Minibinder designs against a Bacteroidales thermonuclease family protein

The target was a thermonuclease family protein from a Bacteroidales bacterium.

Target sequence: MRTKIIFWFSLLLIVNVACRSKSGKQQSTEKQDSQSIKIEPGNIISGKVISVLDGDTYDILIKGDTTIRVRMNGIDAPERGMPFSNISKKYLSGLCFGKQVTIEITGIDVYNRILAFTYLDDGRELSHEMIKAGLAWHFKRYNSDSILANLEIEARKLKKGLWVQKNPMAPWDNRRYHRQKISTKDSFNIREDER

Starting binder sequence: MEDVATMIIEVRRIRRESPDDPDAAKLIKEFLRLIQEYRDVQEALSSSGKNSPEYRRERARILRRLRRLFERIEAAAARSQARSSS

All structures and changes in binding described here were computed, not measured.

1. The first design made four edits to the starting binder: I9A and R12L in helix 1, R39I in helix 2 and E71Q in helix 3. The starting binder could not be placed reliably on the target, so its residues had no identifiable partners. Predicted binding was reduced. The new design, which gave up three charges and shortened a hydrophobic side chain, could not be placed reliably either, and the starting binder remained the current lead.

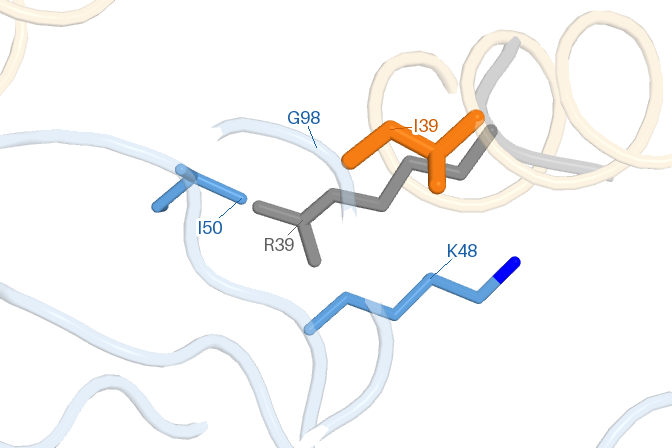
R39I near target Lys48, Ile50 and Gly98, with the old binder laid onto the new pose, the old side chain gray, the new one orange and target residues blue. Throughout, dashed lines are the polar contacts of just the one model drawn; the discussion ignores those that don't recur across predictions.

2. I8T put a small polar side chain in helix 1, and Y38E replaced an aromatic ring in helix 2 with an acid. The pair reduced predicted binding, and the pose stayed uncertain. Both edits removed nonpolar surface, which may have mattered, although no contacts could confirm it.

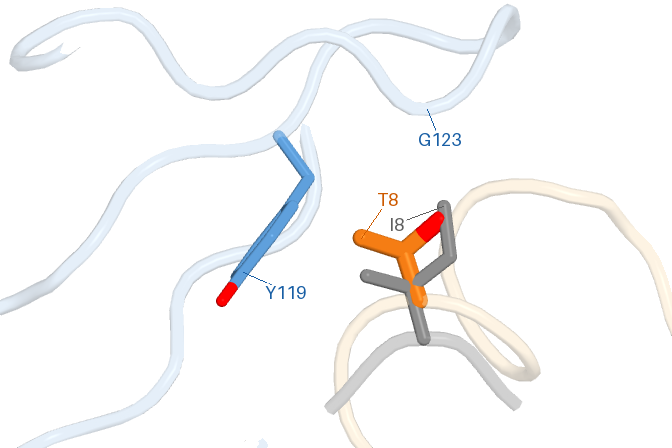
I8T with target Tyr119 and Gly123.

3. R39N alone exchanged a long, positive side chain in helix 2 for a short, neutral amide. Predicted binding was reduced relative to the current lead. With no dependable pose, the cause could have been lost charge, lost reach or asparagine's weaker preference for helices.

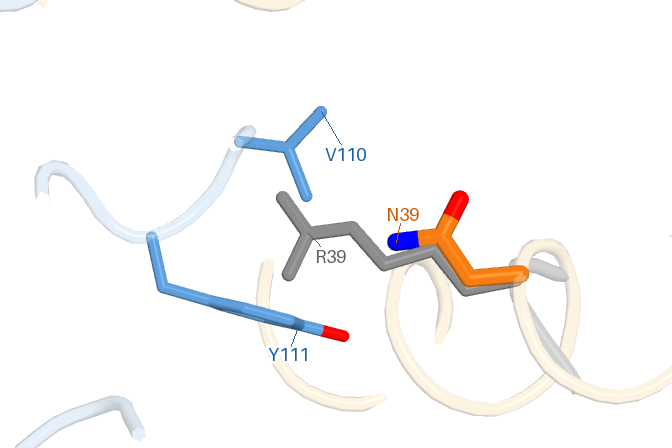
R39N with target Val110 and Tyr111, the old binder overlaid on the new pose.

4. This design touched all three helices, with A5Q and R12M in the first, Y38Q in the second and E74W in the third. Together they reduced predicted binding. No settled interface emerged, and the effects of removing one aromatic ring, adding another and dropping two charges could not be separated.

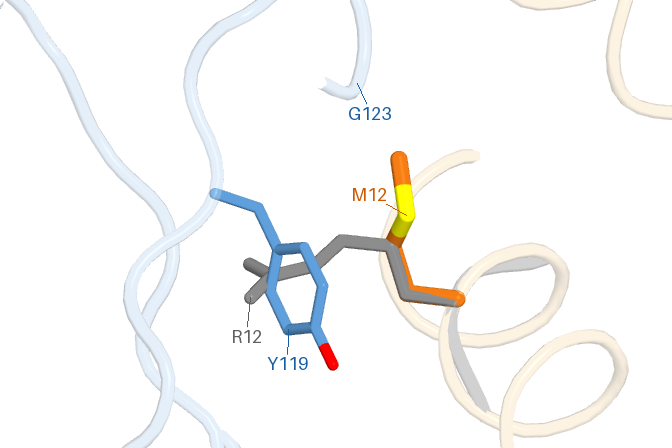
R12M with target Tyr119 and Gly123, the old binder overlaid on the new pose.

5. Q42E added a negative charge to helix 2, while E74D shortened an acid in helix 3. The result was reduced predicted binding, again without a trustworthy pose. Aspartate suits helices less well than glutamate, which offered one possible explanation.

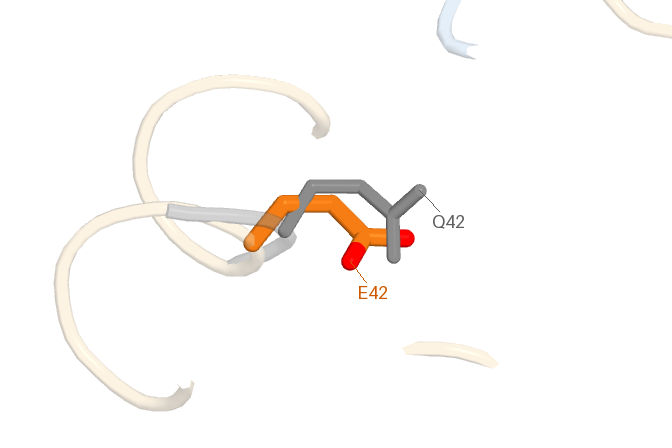
Q42E, the old binder overlaid on the new pose, with no target residue near enough to draw.

6. I9A was combined with R33P in helix 2 and two acid-to-amide edits in helix 3, E71Q and E74Q. Predicted binding was reduced, and the binder's position remained unresolved. Proline cannot donate a backbone hydrogen bond and may have distorted helix 2, though it was not tested alone.

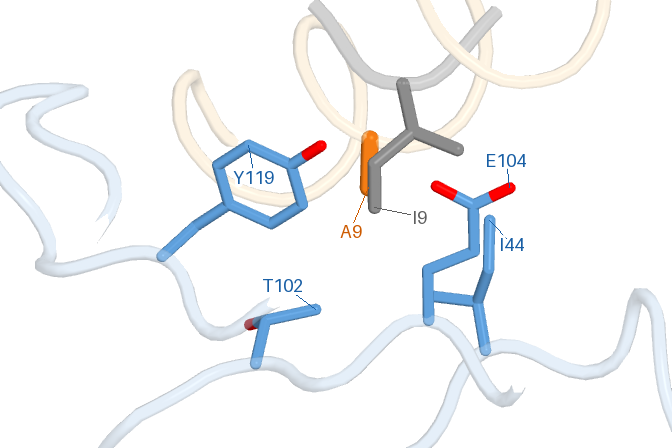
I9A with target Ile44, Thr102, Glu104 and Tyr119.

7. I8H and R12L altered neighboring turns of helix 1, making one position more polar and the other hydrophobic. This reduced predicted binding. The model was too uncertain to show which edit was responsible.

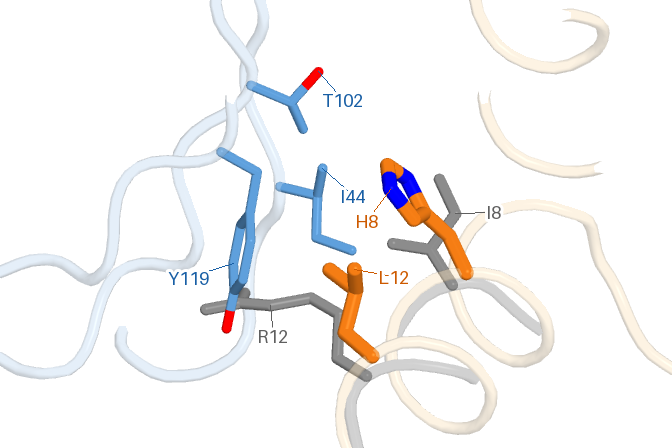
R12L and I8H with target Ile44, Thr102 and Tyr119, the old binder overlaid on the new pose.

8. I9A and R12L returned, now with Q42L in helix 2 and E74Q in helix 3. Predicted binding was reduced, with no reliable contacts to interpret. The helix 1 pair shared with the first design was a plausible cause, but other edits accompanied it both times.

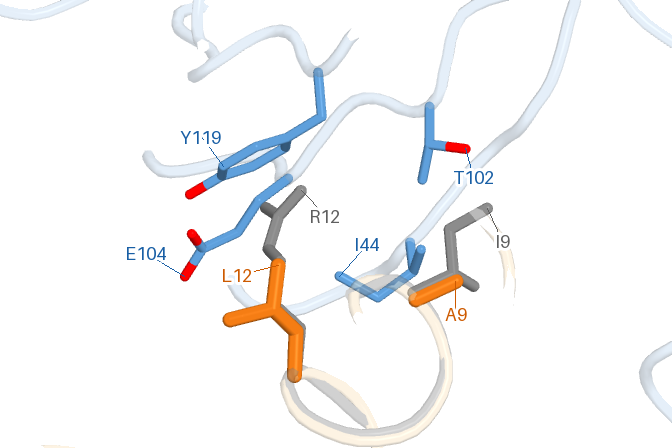
R12L and I9A with target Ile44, Thr102, Glu104 and Tyr119, the old binder overlaid on the new pose.

9. In helix 1, I9N introduced an amide and R12K kept the positive charge, while E71Y and E74L replaced two helix 3 acids with more hydrophobic residues. The combination reduced predicted binding. Its placement was doubtful, leaving the loss unexplained.

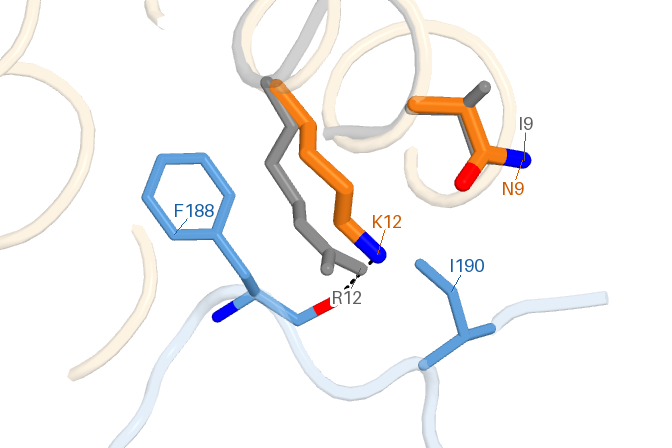
I9N and R12K with target Phe188 and Ile190, the old binder overlaid on the new pose.

10. I9L, E10M and R16L in helix 1 came with E71V in helix 3, reshaping one hydrophobic side chain and turning three charged ones nonpolar. Predicted binding was reduced. The added hydrophobic surface did not settle this design on any site.

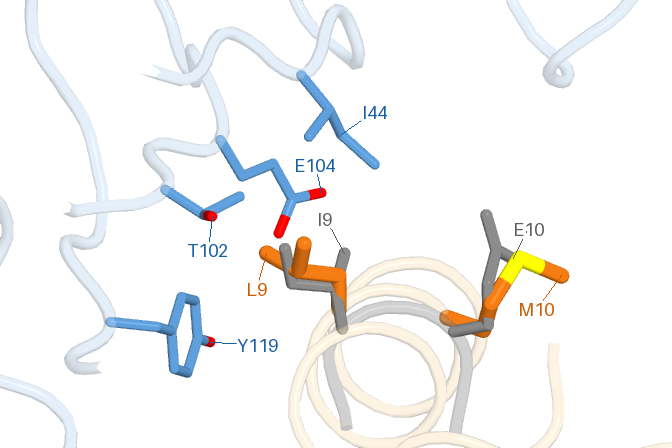
I9L and E10M with target Ile44, Thr102, Glu104 and Tyr119.

11. I14V trimmed a single carbon from a branched side chain in helix 1. Predicted binding was essentially unchanged, as might be expected of so conservative an edit. The pose was still uncertain, and the starting binder stayed the current lead.

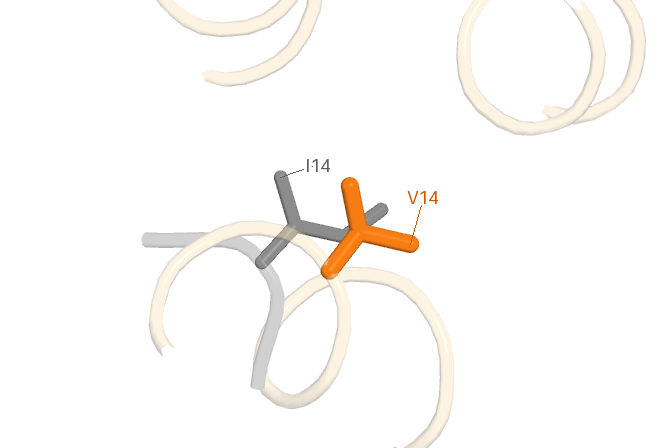
I14V, with no target residue near enough to draw.

12. E10L alone replaced a helix 1 acid, whose partners were unknown, with leucine. Predicted binding was improved, and this design became the current lead. It had a well-defined pose, with binder Leu10 resting against target Ile44. A nonpolar side chain probably suited that hydrophobic strand residue better than a carboxylate, which is costly to shield from water. Methionine, also nonpolar, had been tried here in design 10, but three accompanying edits could have masked any benefit.

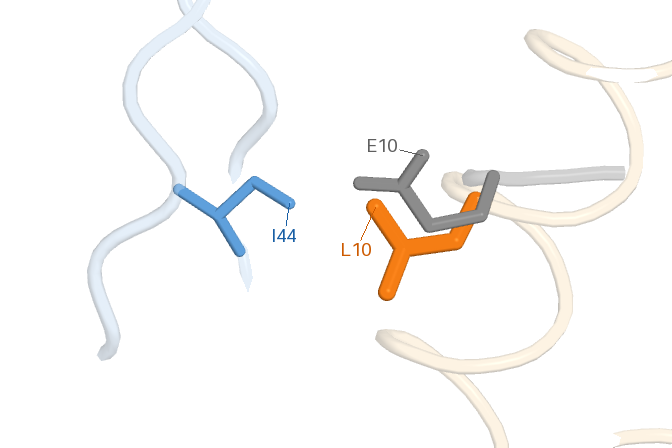
E10L with target Ile44.

13. E2L and R39I were made on top of E10L. Binder Glu2, in the N-terminal loop, had no consistent partner, whereas binder Arg39 hydrogen-bonded to the backbone of target Gly123 and lay against target Arg124. Predicted binding was greatly reduced, and the defined pose was lost. An isoleucine side chain cannot make that hydrogen bond, so R39I was the likelier cause, though it was not isolated.

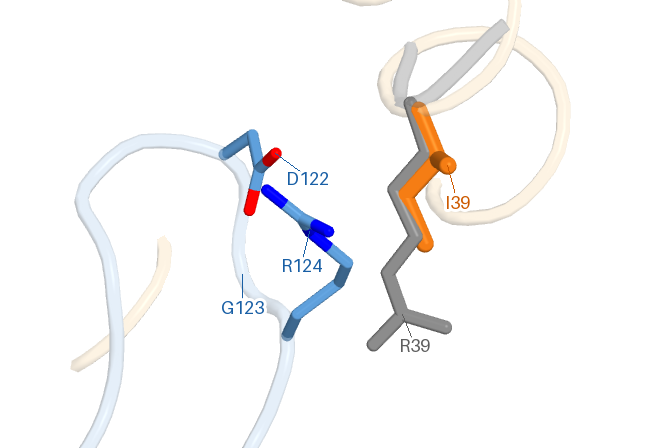
R39I with target Asp122, Gly123 and Arg124, the variant overlaid on the earlier pose.

14. This design combined I8M, I9A, I14V and Y38H. In the current lead, Ile8 touched target Tyr119 and Gly123, Ile9 sat among target Ile44, Glu104 and Tyr119, and Tyr38 leaned on target Asp122; binder Ile14 made no lasting contact. A large reduction in predicted binding followed, with no reliable pose. Changing three contacting side chains at once may have disturbed too much of the fit across the target's strands and adjoining loop.

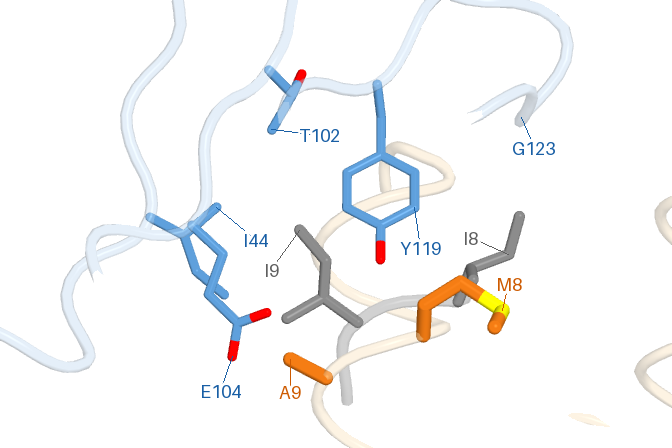
I8M and I9A with target Ile44, Thr102, Glu104, Tyr119 and Gly123, the variant overlaid on the earlier pose.

15. I9A and R12L were joined by D23E in helix 2 and L66Q in helix 3. Binder Ile9 contacted target Ile44, Glu104 and Tyr119, and binder Arg12 formed a salt bridge with target Asp145; the other two positions had no regular partners. Predicted binding was sharply reduced, and the binder could no longer be placed with confidence. Leucine cannot form a salt bridge, and losing it alongside some hydrophobic packing was a plausible explanation, although an effect on the binder's fold was also possible.

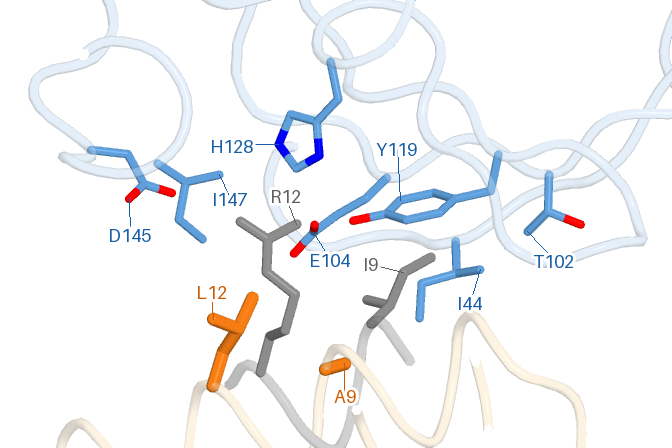
R12L and I9A with target Ile44, Thr102, Glu104, Tyr119, His128, Asp145 and Ile147, the variant overlaid on the earlier pose.

16. R15M removed a positive charge from helix 1, and Y38K added one to helix 2. Binder Arg15 only grazed target Ile147, while binder Tyr38 lay against target Asp122. These edits greatly reduced predicted binding and left the pose uncertain. Lysine could in principle have paired with the aspartate, but the ring's broad surface may have mattered more. Glutamate, glutamine and histidine at binder position 38 had also accompanied losses, always with other edits.

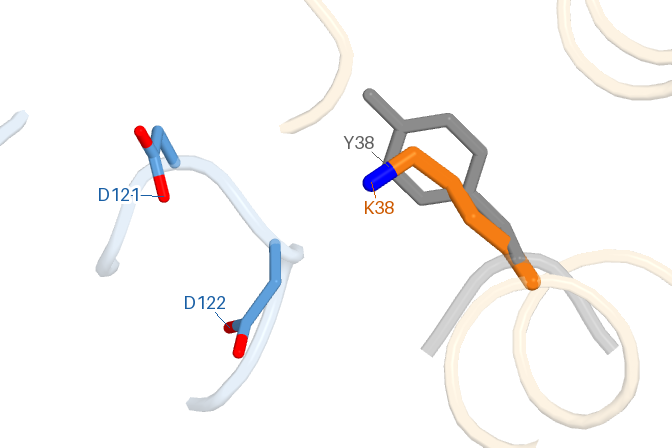
Y38K with target Asp121 and Asp122, the variant overlaid on the earlier pose.

17. I8M in helix 1 was paired with S85D at the end of helix 3. Binder Ile8 contacted target Tyr119 and Gly123, and binder Ser85 had no persistent contact. Predicted binding was greatly improved, so both edits joined E10L in the current lead. Binder Met8 kept the same partners, and binder Asp85 found none. Elsewhere, binder Val4 met target Asp122, and binder Arg12 settled against target Tyr119 and hydrogen-bonded to target His128. Binder Ala5 and Gln42 lost touch with target Thr102 and Asp122, respectively. Flexible, unbranched methionine may have let helix 1 seat better, but a contribution from S85D could not be excluded, and I8M had not been enough to rescue design 14.

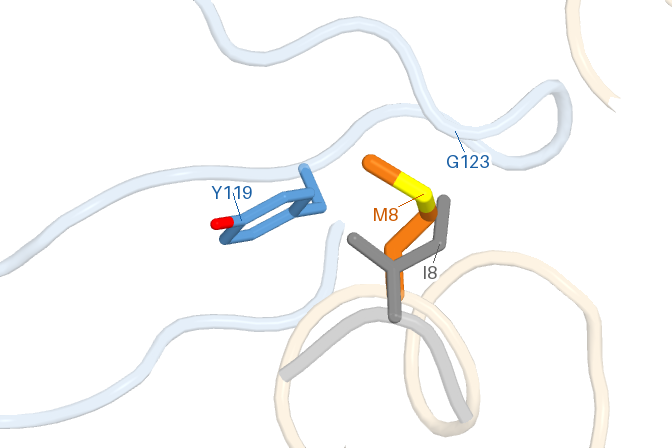
I8M with target Tyr119 and Gly123.

18. I9A and R15Q in helix 1 came with L27A and I35Q in helix 2. Binder Ile9 touched target Ile44, Glu104 and Tyr119. Binder Arg15 and Ile35 only brushed target Ile147 and Asp122, respectively, and binder Leu27 had no stable partner. Predicted binding was improved, and all four edits were carried forward. The pose shifted: Ala9 touched only target Tyr119, while binder Gln15 rested on target Ile147 and binder Gln35 hydrogen-bonded to the backbone of target Asp122 and lay against target Gly123. Binder Arg13 and Arg16 gained contacts with target Glu104 and Phe117, respectively. Binder Arg39 traded a hydrogen bond to the backbone of target Asp122 for a salt bridge with its side chain, and binder Arg12 lost its hydrogen bond to target His128. The smaller alanine may have allowed the shift while glutamine secured the target's loop. No edit was isolated, however, and every earlier design containing I9A had reduced predicted binding, so any benefit from it probably depended on context.

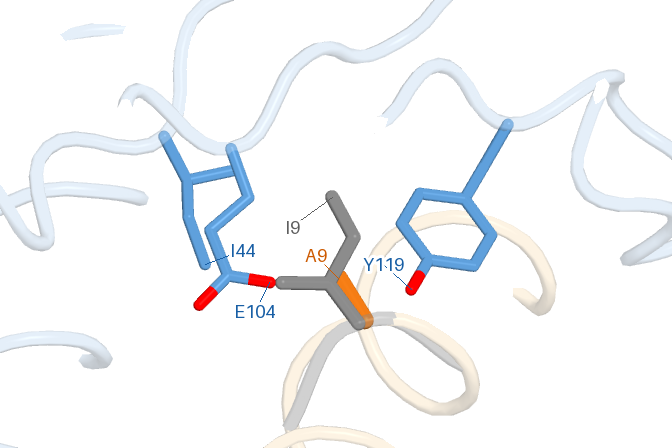
I9A with target Ile44, Glu104 and Tyr119, the old binder overlaid on the new pose.

Design 18 was the best overall, carrying I8M, I9A, E10L, R15Q, L27A, I35Q and S85D. Its predicted binding was greatly improved over the start, and its interface was modelled with confidence.

Final binder sequence: MEDVATMMALVRRIQRESPDDPDAAKAIKEFLRLQQEYRDVQEALSSSGKNSPEYRRERARILRRLRRLFERIEAAAARSQARSDS

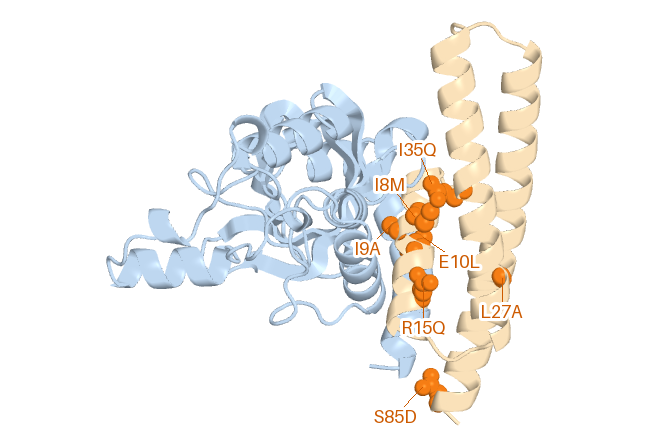
The whole final complex, with the target pale blue, the binder pale orange and side chains that differ from the start as orange spheres.

The predictions favored laying helix 1 across the target's strands around Tyr119, which binder Ala5, Met8, Ala9 and Arg12 all touched. The clearest preference, from a single edit, was for nonpolar leucine over glutamate at binder position 10, facing target Ile44. Position 8 appeared to suit a flexible hydrophobic side chain, while a small one at position 9 succeeded in only one combination. Farther along, long positive side chains complemented the surface: binder Arg13 and Arg16 formed salt bridges with target Glu104, and binder Arg13 also hydrogen-bonded to the backbone of target Gly42. Binder Arg12 and Gln15 extended the interface to target His128 and Ile147.

At the target's loop from Asp122 to Arg124, the favored binder offered a hydrogen-bonding amide at position 35, tyrosine at 38 and arginine at 39, supported by its own Val4. Binder Arg39 paired with target Asp122, although it also sat near the like charge of target Arg124. The predictions argued against polar residues at binder position 8, proline within helix 2, and replacing binder Arg12, Tyr38 or Arg39. Of these cautions, only the one for Arg39 had the support of an edit tested alone.